Designing a minibinder for bacterial ribosomal protein uS11

How can a small helical protein cover a surface that mixes exposed hydrophobic side chains with polar loops and positive charges? This site on the bacterial small ribosomal subunit protein uS11 poses that problem. Burying nonpolar groups is favorable, but every polar group buried alongside them gives up water and needs a new partner.

Target sequence: MARRPRTRRRDRGQVPVGKAYIQSTFNNTIVTLTDPTGNAVAWGSSGTAGFTGSRKSTAFAAQRAGEEAAKKAMEQGMRQVDVYLRGPGAGREAAVRALQSLVYLSRV

Starting binder, 66 residues: PSLAEMIAAAFRKVYPQFTGMDEVLEEMFEKVEGDKKKRRKLLKQLKEDFKDIGVDLSEIEDPEDQ

Backbone model:
Amino acid sequence: MARRPRTRRRDRGQVPVGKAYIQSTFNNTIVTLTDPTGNAVAWGSSGTAGFTGSRKSTAFAAQRAGEEAAKKAMEQGMRQVDVYLRGPGAGREAAVRALQSLVYLSRV
Amino acid sequence: PSLAEMIAAAFRKVYPQFTGMDEVLEEMFEKVEGDKKKRRKLLKQLKEDFKDIGVDLSEIEDPEDQ
């Protein structure tokens, strides 16, 4: 019988359905992925995706932010998210598209 | 409290519907453990990102930065 490794991170088992909160501003795009109760599973931003200054406001940076967050959530078993959009920024749709490429979406 | 916990507390003040940010942030800071330059860069980046979503981290100082 193989022993399962444990880490300091909370072992959530499978989180197959969760929520994606996309907050897009004129300066940045931030993606927070949670389980259905609101407990954060992954977080990404244009900055954590490696963009700085004015490039943080681009659709490409927003796409990378969404991809980074989704990849992390998929490692914890996430397959489907309900998407909540906030803010007026240009990266909103790019972040949604990035999530669609990696997980199944249901927009709320 | 750890740096991640201080940041998570500030985040929860603005977004009380979210929990568990301390664990997400702890993981991020673990990746830069032992590298003061990368740790300072990460904190600066989080201050900028959180400001963009209405979370002010300006009063948070890294206790290891002394």
């Amino acid at each position: 019988m193989a022993r399962r490794p444990r880490t300091r991170r909370r072992d959530r088992g499978q989180v197959p359905v969760g929520k994606a909160y996309i907050q897009s501003t004129f300066n940045n795009t931030i993606v927070t992925l949670t389980d259905p109760t609101g407990n954060a599973v992954a977080w990404g931003s244009s900055g954590t995706a490696g963009f700085t200054g004015s490039r943080k406001s681009t659709a490409f940076a927003a796409q990378r932010a969404g991809e980074e967050a989704a990849k992390k959530a998929m490692e914890q078993g996430m397959r489907q998210v309900d998407v909540y959009l906030r803010g007026p920024g240009a990266g909103r749709e790019a972040a949604v598209r990035a999530l669609q490429s990696l997980v199944y979406l249901s927009r709320v | 409290p750890s740096l991640a916990e201080m940041i998570a507390a500030a985040f929860r003040k603005v977004y009380p519907q979210f929990t568990g940010m301390d664990e997400v942030l702890e993981e991020m800071f673990e990746k830069v453990e032992g590298d003061k330059k990368k740790r300072r860069k990460l904190l600066k980046q989080l201050k900028e990102d959180f400001k963009d979503i209405g979370v002010d981290l300006s009063e948070i100082e890294d206790p290891e930065d002394q």

All structures and binding outcomes here are computational predictions, and none has been measured. Each variant makes substitutions in the best design so far, initially the starting binder, and is compared with it.

1. Problem: The binder's Met28, in helix 2, grazes target Thr48, while its loop residue Asp35 has no steady contact. True or false: M28Y with D35S strengthens predicted binding. Solution: False; predicted binding is essentially unchanged, and neither substitution is kept. Tyr28 packs on target Trp43 and Thr48 and hydrogen-bonds to Glu68 and the Trp43 backbone. Ser35 makes no contact. Binder Gly20 loses its backbone hydrogen bond to target Asn39, which may offset the gains.

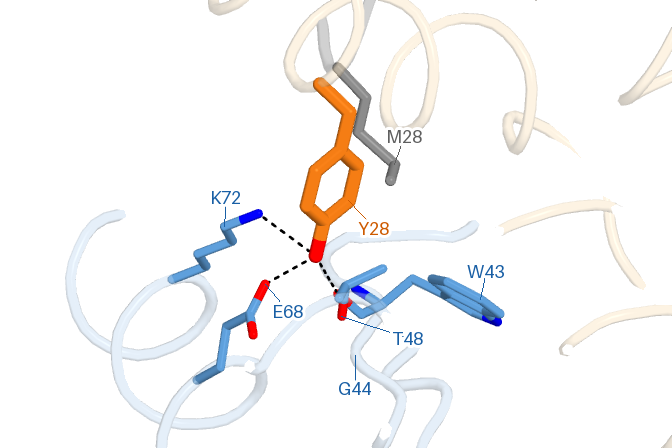
M28Y near target Trp43, Thr48 and Glu68, with the old side chain gray, the new one orange and target residues blue. Dashes in these pictures mark polar contacts in a single prediction; the text counts only contacts that most of the models share.

2. Problem: Binder Glu27, in helix 2, forms a salt bridge with target Lys72. Would the E27D variant be expected to outcompete the best design so far? Solution: Plausibly not; they look evenly matched, so Glu27 stays. The shorter aspartate loses the bridge, suggesting that this ion pair contributes little.

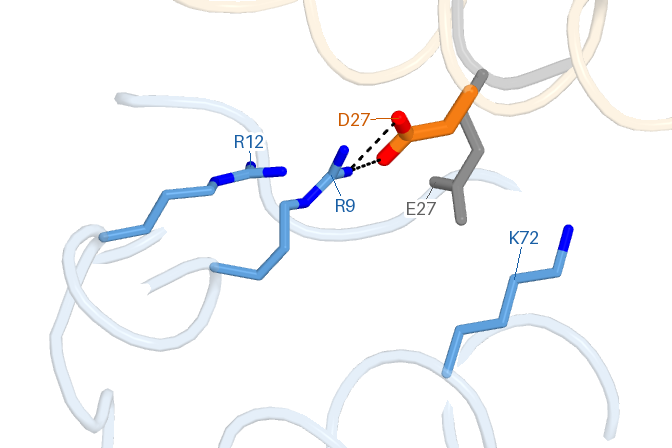
E27D with target Arg9, Arg12 and Lys72.

3. Problem: The binder's loop residue Phe18 rests on target Tyr21 and Thr34. In helix 3, Leu46 lies against target Trp43, and Ile53 against target Gln23 and Ile30. How do F18L, L46F and I53T look for binding? Solution: Poor; predicted binding deteriorates. Leu18 meets target Tyr21 and Thr32, Phe46 stays on Trp43, and Thr53 only brushes Thr25 and Ile30. Reduced nonpolar coverage of the strands may be responsible, though no substitution is isolated.

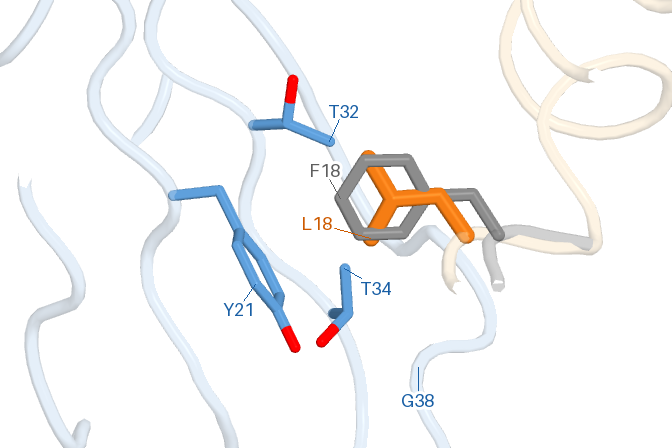
F18L with target Tyr21, Thr32 and Thr34.

4. Problem: Binder Glu30, in helix 2, has no steady contact, and Phe50, in helix 3, packs against target Trp43. If we introduced E30D and F50W, should we expect improvement? Solution: No, expect a decline. Asp30 makes no contact, and Trp50 still meets target Trp43, but binder Met21 loses its hold on that ring. The larger indole may crowd the surrounding side chains.

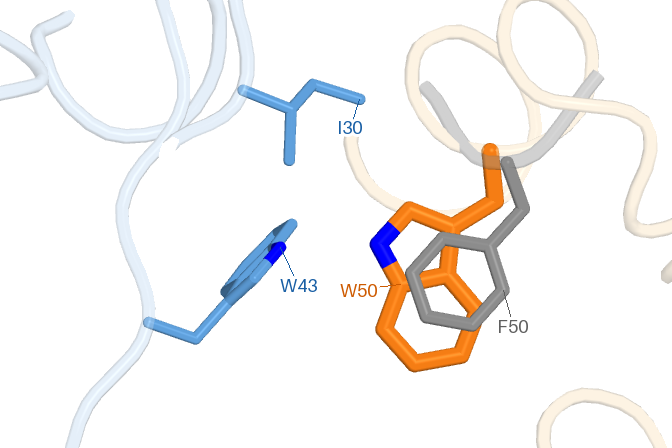
F50W with target Ile30 and Trp43.

5. Problem: Binder Glu26, in helix 2, lacks a steady contact. In helix 3, Glu48 pairs with target Lys56, and Asp52 packs against and hydrogen-bonds to target Asn28. True or false: E26A, E48D and D52E together strengthen predicted binding. Solution: False; predicted binding gets weaker. Ala26 remains uninvolved, Asp48 scarcely reaches target Lys56, and Glu52 shifts its hydrogen bond to target Thr25. The charges at 48 and 52 are preserved, so side-chain length may matter there.

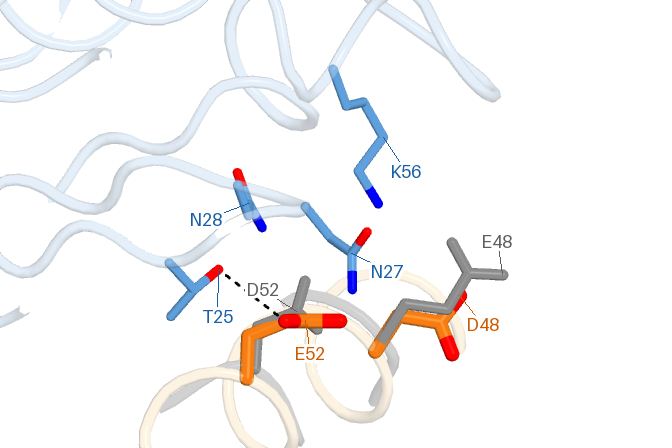
D52E and E48D with target Thr25, Asn27, Asn28 and Lys56.

6. Problem: Binder Met21, in helix 2, sits on target Ala40 and Trp43. Would the M21W variant be expected to outcompete the best design so far? Solution: No, plausibly it would lose. Trp21 adds contact with target Thr32, but binder Gln45 and Asp49 lose packing on target Gly47 and Ser45, respectively. A rigid, bulky ring probably disturbs a fit that flexible methionine accommodates.

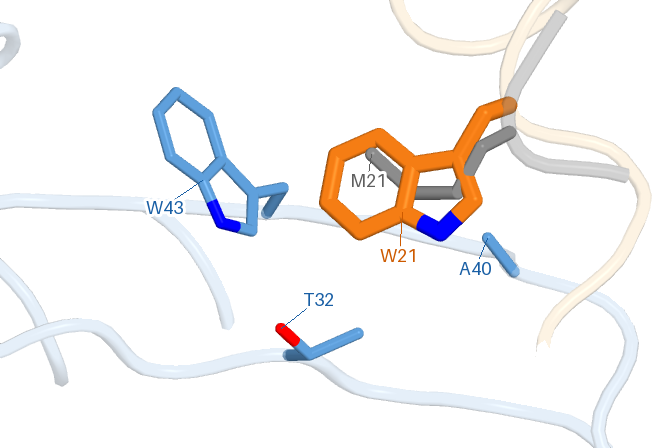
M21W with target Thr32, Ala40 and Trp43.

7. Problem: Binder Glu27 pairs with target Lys72, and binder Glu48 and Asp49 with target Lys56. Asp49, in helix 3, also hydrogen-bonds to target Asn28 and Ser45 and packs on Trp43. How do E27D, E48W and D49H look for binding? Solution: Very poor; predicted binding deteriorates sharply. The complex is too uncertain for contacts to be read. Since E27D alone makes little difference, removing the carboxylates beside target Lys56 is the likelier cause.

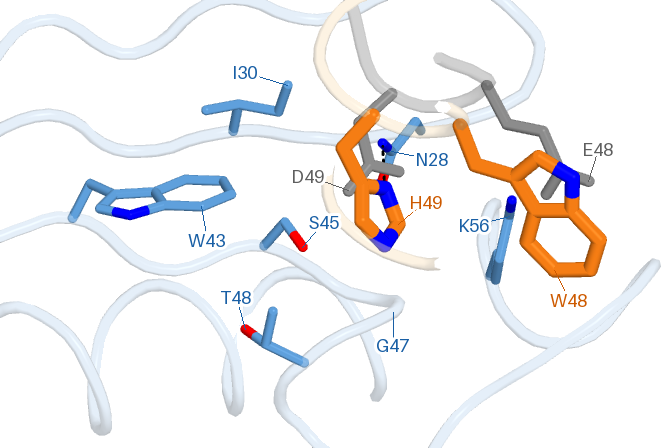
D49H and E48W with target Asn28, Ser45 and Lys56.

8. Problem: Binder Glu23, in helix 2, has no steady contact. Binder Asp49 engages target Asn28, Ser45 and Lys56, and Asp52 also bonds to that asparagine. If we introduced E23W, D49S and D52Q, should we expect improvement? Solution: No, expect a steep decline. No reliable arrangement of the complex emerges. Neutral serine and glutamine can hydrogen-bond but cannot form salt bridges, and losing Asp49 is a suspect shared with the previous variant.

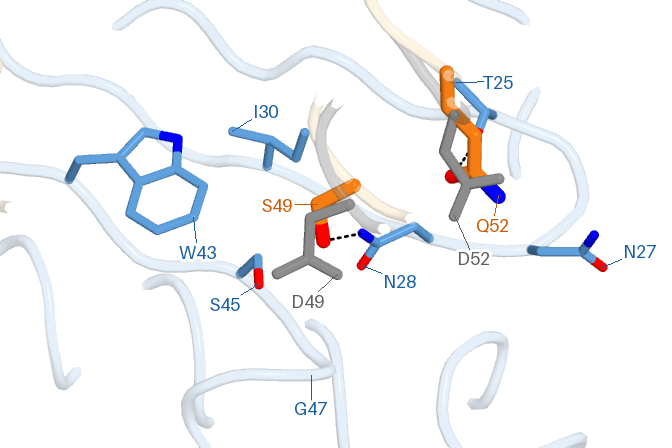
D49S and D52Q with target Thr25, Asn28 and Ser45.

9. Problem: The binder's loop residue Tyr15 hydrogen-bonds to target Gln23, and its Phe50 lies against target Trp43. True or false: Y15F with F50I strengthens predicted binding. Solution: True, predicted binding improves, and both substitutions are carried forward. Phe15 only grazes target Gln23, while Ile50 keeps contact with Trp43. Binder Phe18 now reaches target Thr32, and Asp49 trades its hydrogen bond to target Asn28 for one to the Gly47 backbone. Smaller side chains may let the binder settle better, though the credit cannot be divided.

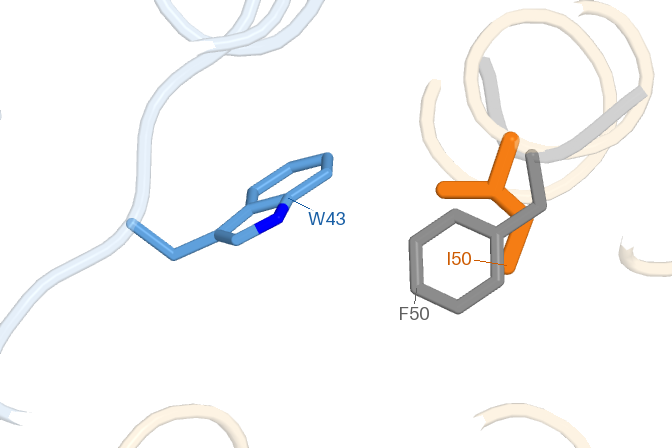
F50I with target Trp43.

10. Problem: Binder Glu23 has no steady contact, Val24 in helix 2 covers the target from Ala40 to Trp43, and Leu46 also touches that tryptophan. Would a variant with E23Y, V24I and L46E be expected to outcompete the best design so far? Solution: No, plausibly it would lose. Tyr23 finds no partner, and Ile24 keeps valine's contacts. Glu46 puts a charge against target Trp43, where shedding water could be costly.

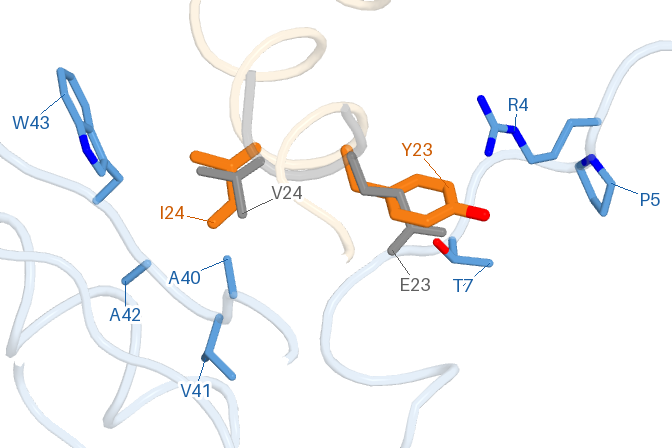
V24I and E23Y with target Ala40, Val41, Ala42 and Trp43.

11. Problem: In the binder, Met28 now packs on target Trp43 and Thr48, Lys31 in helix 2 lies near the like-charged target Lys72, and Leu46 meets target Trp43. How do M28L, K31M and L46N look for binding? Solution: Very poor; predicted binding falls greatly. Met31 removes the like-charge pairing, but Leu28 loses target Trp43, and Asn46 sets a polar amide against it. Poorer hydrophobic enclosure of that ring is a plausible explanation.

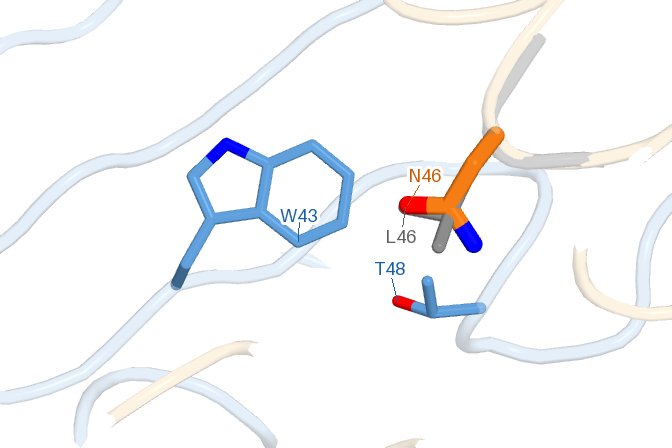
L46N with target Trp43 and Thr48.

12. Problem: In helix 3, binder Gln45 rests on target Gly47, and Leu46 on target Trp43. If we introduced Q45W and L46W, should we expect improvement? Solution: No, expect a large decline. Both tryptophans keep those contacts, and Trp45 adds target Thr48, while binder Asp52 loses its hydrogen bond to target Asn28. The contacts hardly explain so large a drop, though adjacent indoles may be too bulky.

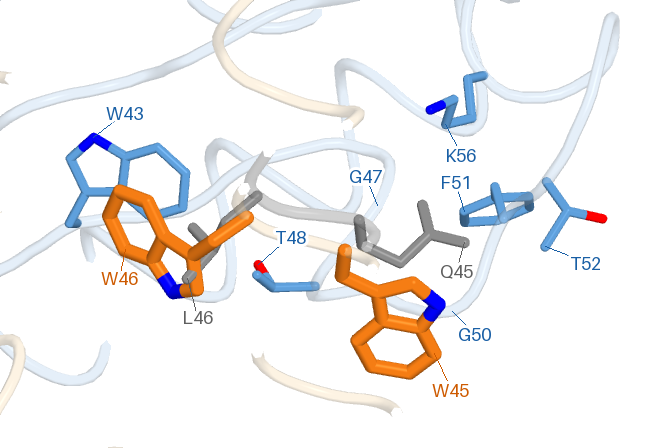
Q45W and L46W with target Trp43, Gly47 and Thr48.

13. Problem: Binder Phe11, in helix 1, packs on target Trp43, and Met28 on target Trp43 and Thr48. The binder's loop residue Thr19 pairs backbone to backbone with target Gly38 and Ala40 and hydrogen-bonds to Asn39. True or false: F11Y, T19K and M28Y together strengthen predicted binding. Solution: True, predicted binding improves, and all three are kept. Tyr11 hydrogen-bonds to target Trp43. Lys19 preserves the backbone pairing, lies along target Gly38 and Asn39, and bonds to the Thr37 backbone. Tyr28 keeps methionine's packing and adds hydrogen bonds to target Thr48, Glu68 and the Trp43 backbone. Combining packing with polar bonds probably helps, but these contributions are not separated here.

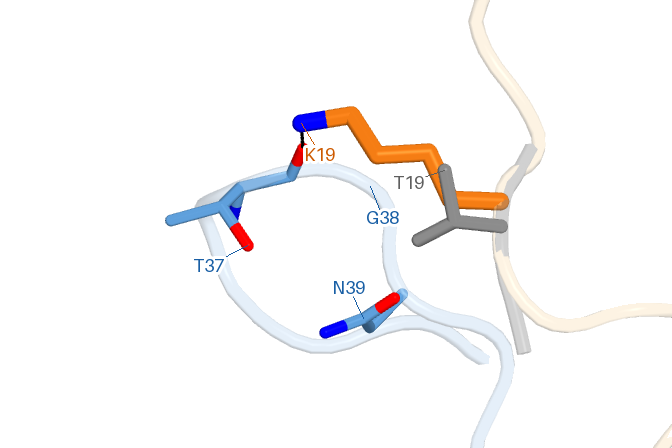
T19K with target Thr37, Gly38 and Asn39.

14. Problem: The binder's loop residue Gly20 brushes target Asn39 and Ala40, and Val24 covers target Ala40, Val41 and Trp43. Binder Asp49 bonds to target Ser45, Lys56 and the Gly47 backbone. Would a variant with G20M, V24Y and D49V be expected to outcompete the best design so far? Solution: No, plausibly it would lose by a wide margin. Met20 packs on target Asn39, and Tyr24 bonds to target Lys72 and the Trp43 backbone, but binder Tyr11 and Leu25 lose contact with Trp43. Val49 offers only packing. Losing the aspartate's polar network is a likely cause, perhaps with crowding by Tyr24.

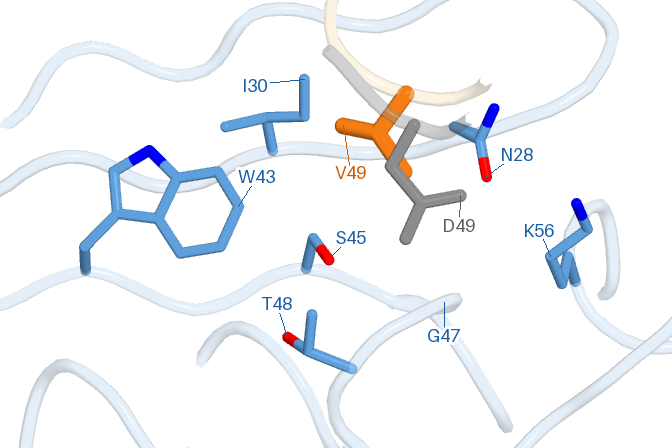
D49V with target Asn28, Ile30, Trp43, Ser45 and Lys56.

15. Problem: Binder Ala10, in helix 1, has no steady contact with the target. How does A10Q look for binding? Solution: Promising; predicted binding improves, and the substitution is kept. Gln10 makes no steady contact either, so the interface does not explain the gain.

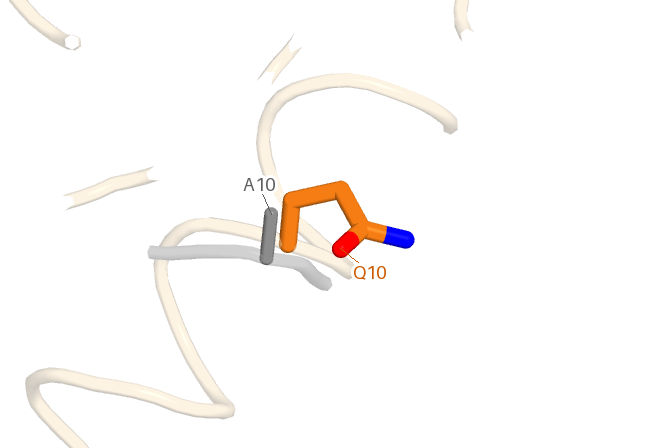
A10Q, with no target residue close enough to be drawn.

16. Problem: Binder Arg12 in helix 1 and Lys51 in helix 3 lack steady contacts, and Gly20 just touches target Ala40. If we introduced R12E, G20N and K51A, should we expect improvement? Solution: Yes, improvement is expected, and all three are carried forward. Asn20 hydrogen-bonds to target Asn39, while binder Tyr11 and Gln17 gain packing on target Trp43 and Tyr21, respectively. Glu12 and Ala51 make no steady contacts, but a more negative binder may suit this basic target. Either effect could contribute.

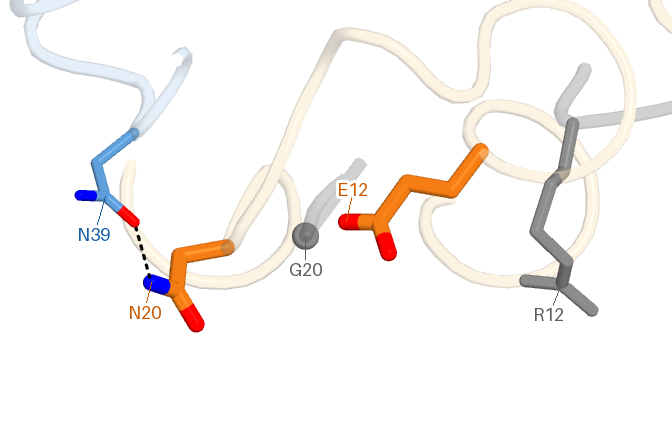
G20N and R12E with target Asn39.

17. Problem: Binder Tyr28 packs on target Trp43 and Thr48, hydrogen-bonding to the former's backbone and to the latter. True or false: Y28M strengthens predicted binding. Solution: False; predicted binding gets weaker, so tyrosine stays. Met28 retains only packing on target Trp43, and binder Leu25 loses that ring. This isolated reversal suggests that tyrosine's bonds and packing help here. Its lack of benefit in variant 1 may reflect different neighbors or the accompanying D35S.

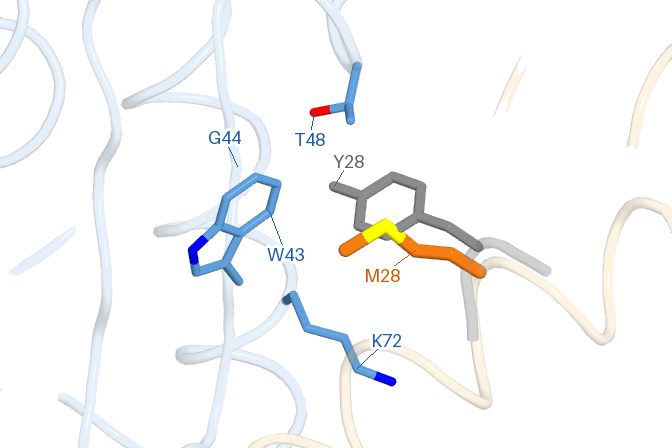
Y28M with target Trp43 and Thr48.

The best design overall is variant 16, carrying A10Q, F11Y, R12E, Y15F, T19K, G20N, M28Y, F50I and K51A. It is predicted to bind far better than the starting design, with a confidently modelled interface.

Final sequence: PSLAEMIAAQYEKVFPQFKNMDEVLEEYFEKVEGDKKKRRKLLKQLKEDIADIGVDLSEIEDPEDQ

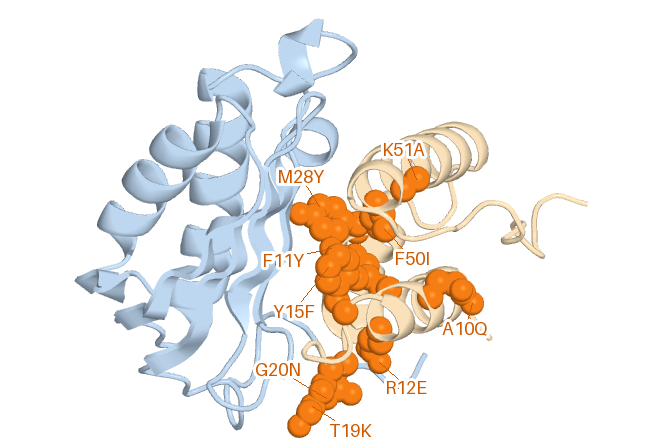
The whole final complex, with the target pale blue, the binder pale orange and side chains that differ from the start shown as orange spheres.

What does this target want? The predictions favor enclosing its Trp43 with moderately sized hydrophobic side chains, namely binder Met21, Val24, Leu25, Leu46 and Ile50, together with tyrosines at 11 and 28 that both pack and hydrogen-bond. Binder Phe15, Phe18 and Ile53 cover the neighboring strands. The binder's loop pairs its backbone with target Gly38 and Ala40 through Lys19, and offers the Asn20 amide to target Asn39.

At the polar edge, the predictions favor acids of suitable length: binder Glu48 and Asp49 toward target Lys56, and binder Asp52 toward target Thr25, Asn27 and Asn28. Every variant replacing Asp49 fares far worse in the predictions, and every variant replacing Leu46 also declines, although both are always changed alongside other residues. The salt bridge from binder Glu27 to target Lys72 appears dispensable.

The predictions discourage tryptophan at binder position 21 and, less certainly, extra bulk at 24, 45, 46 and 50, polar side chains at 46, and removal of the helix 3 acids that face the target.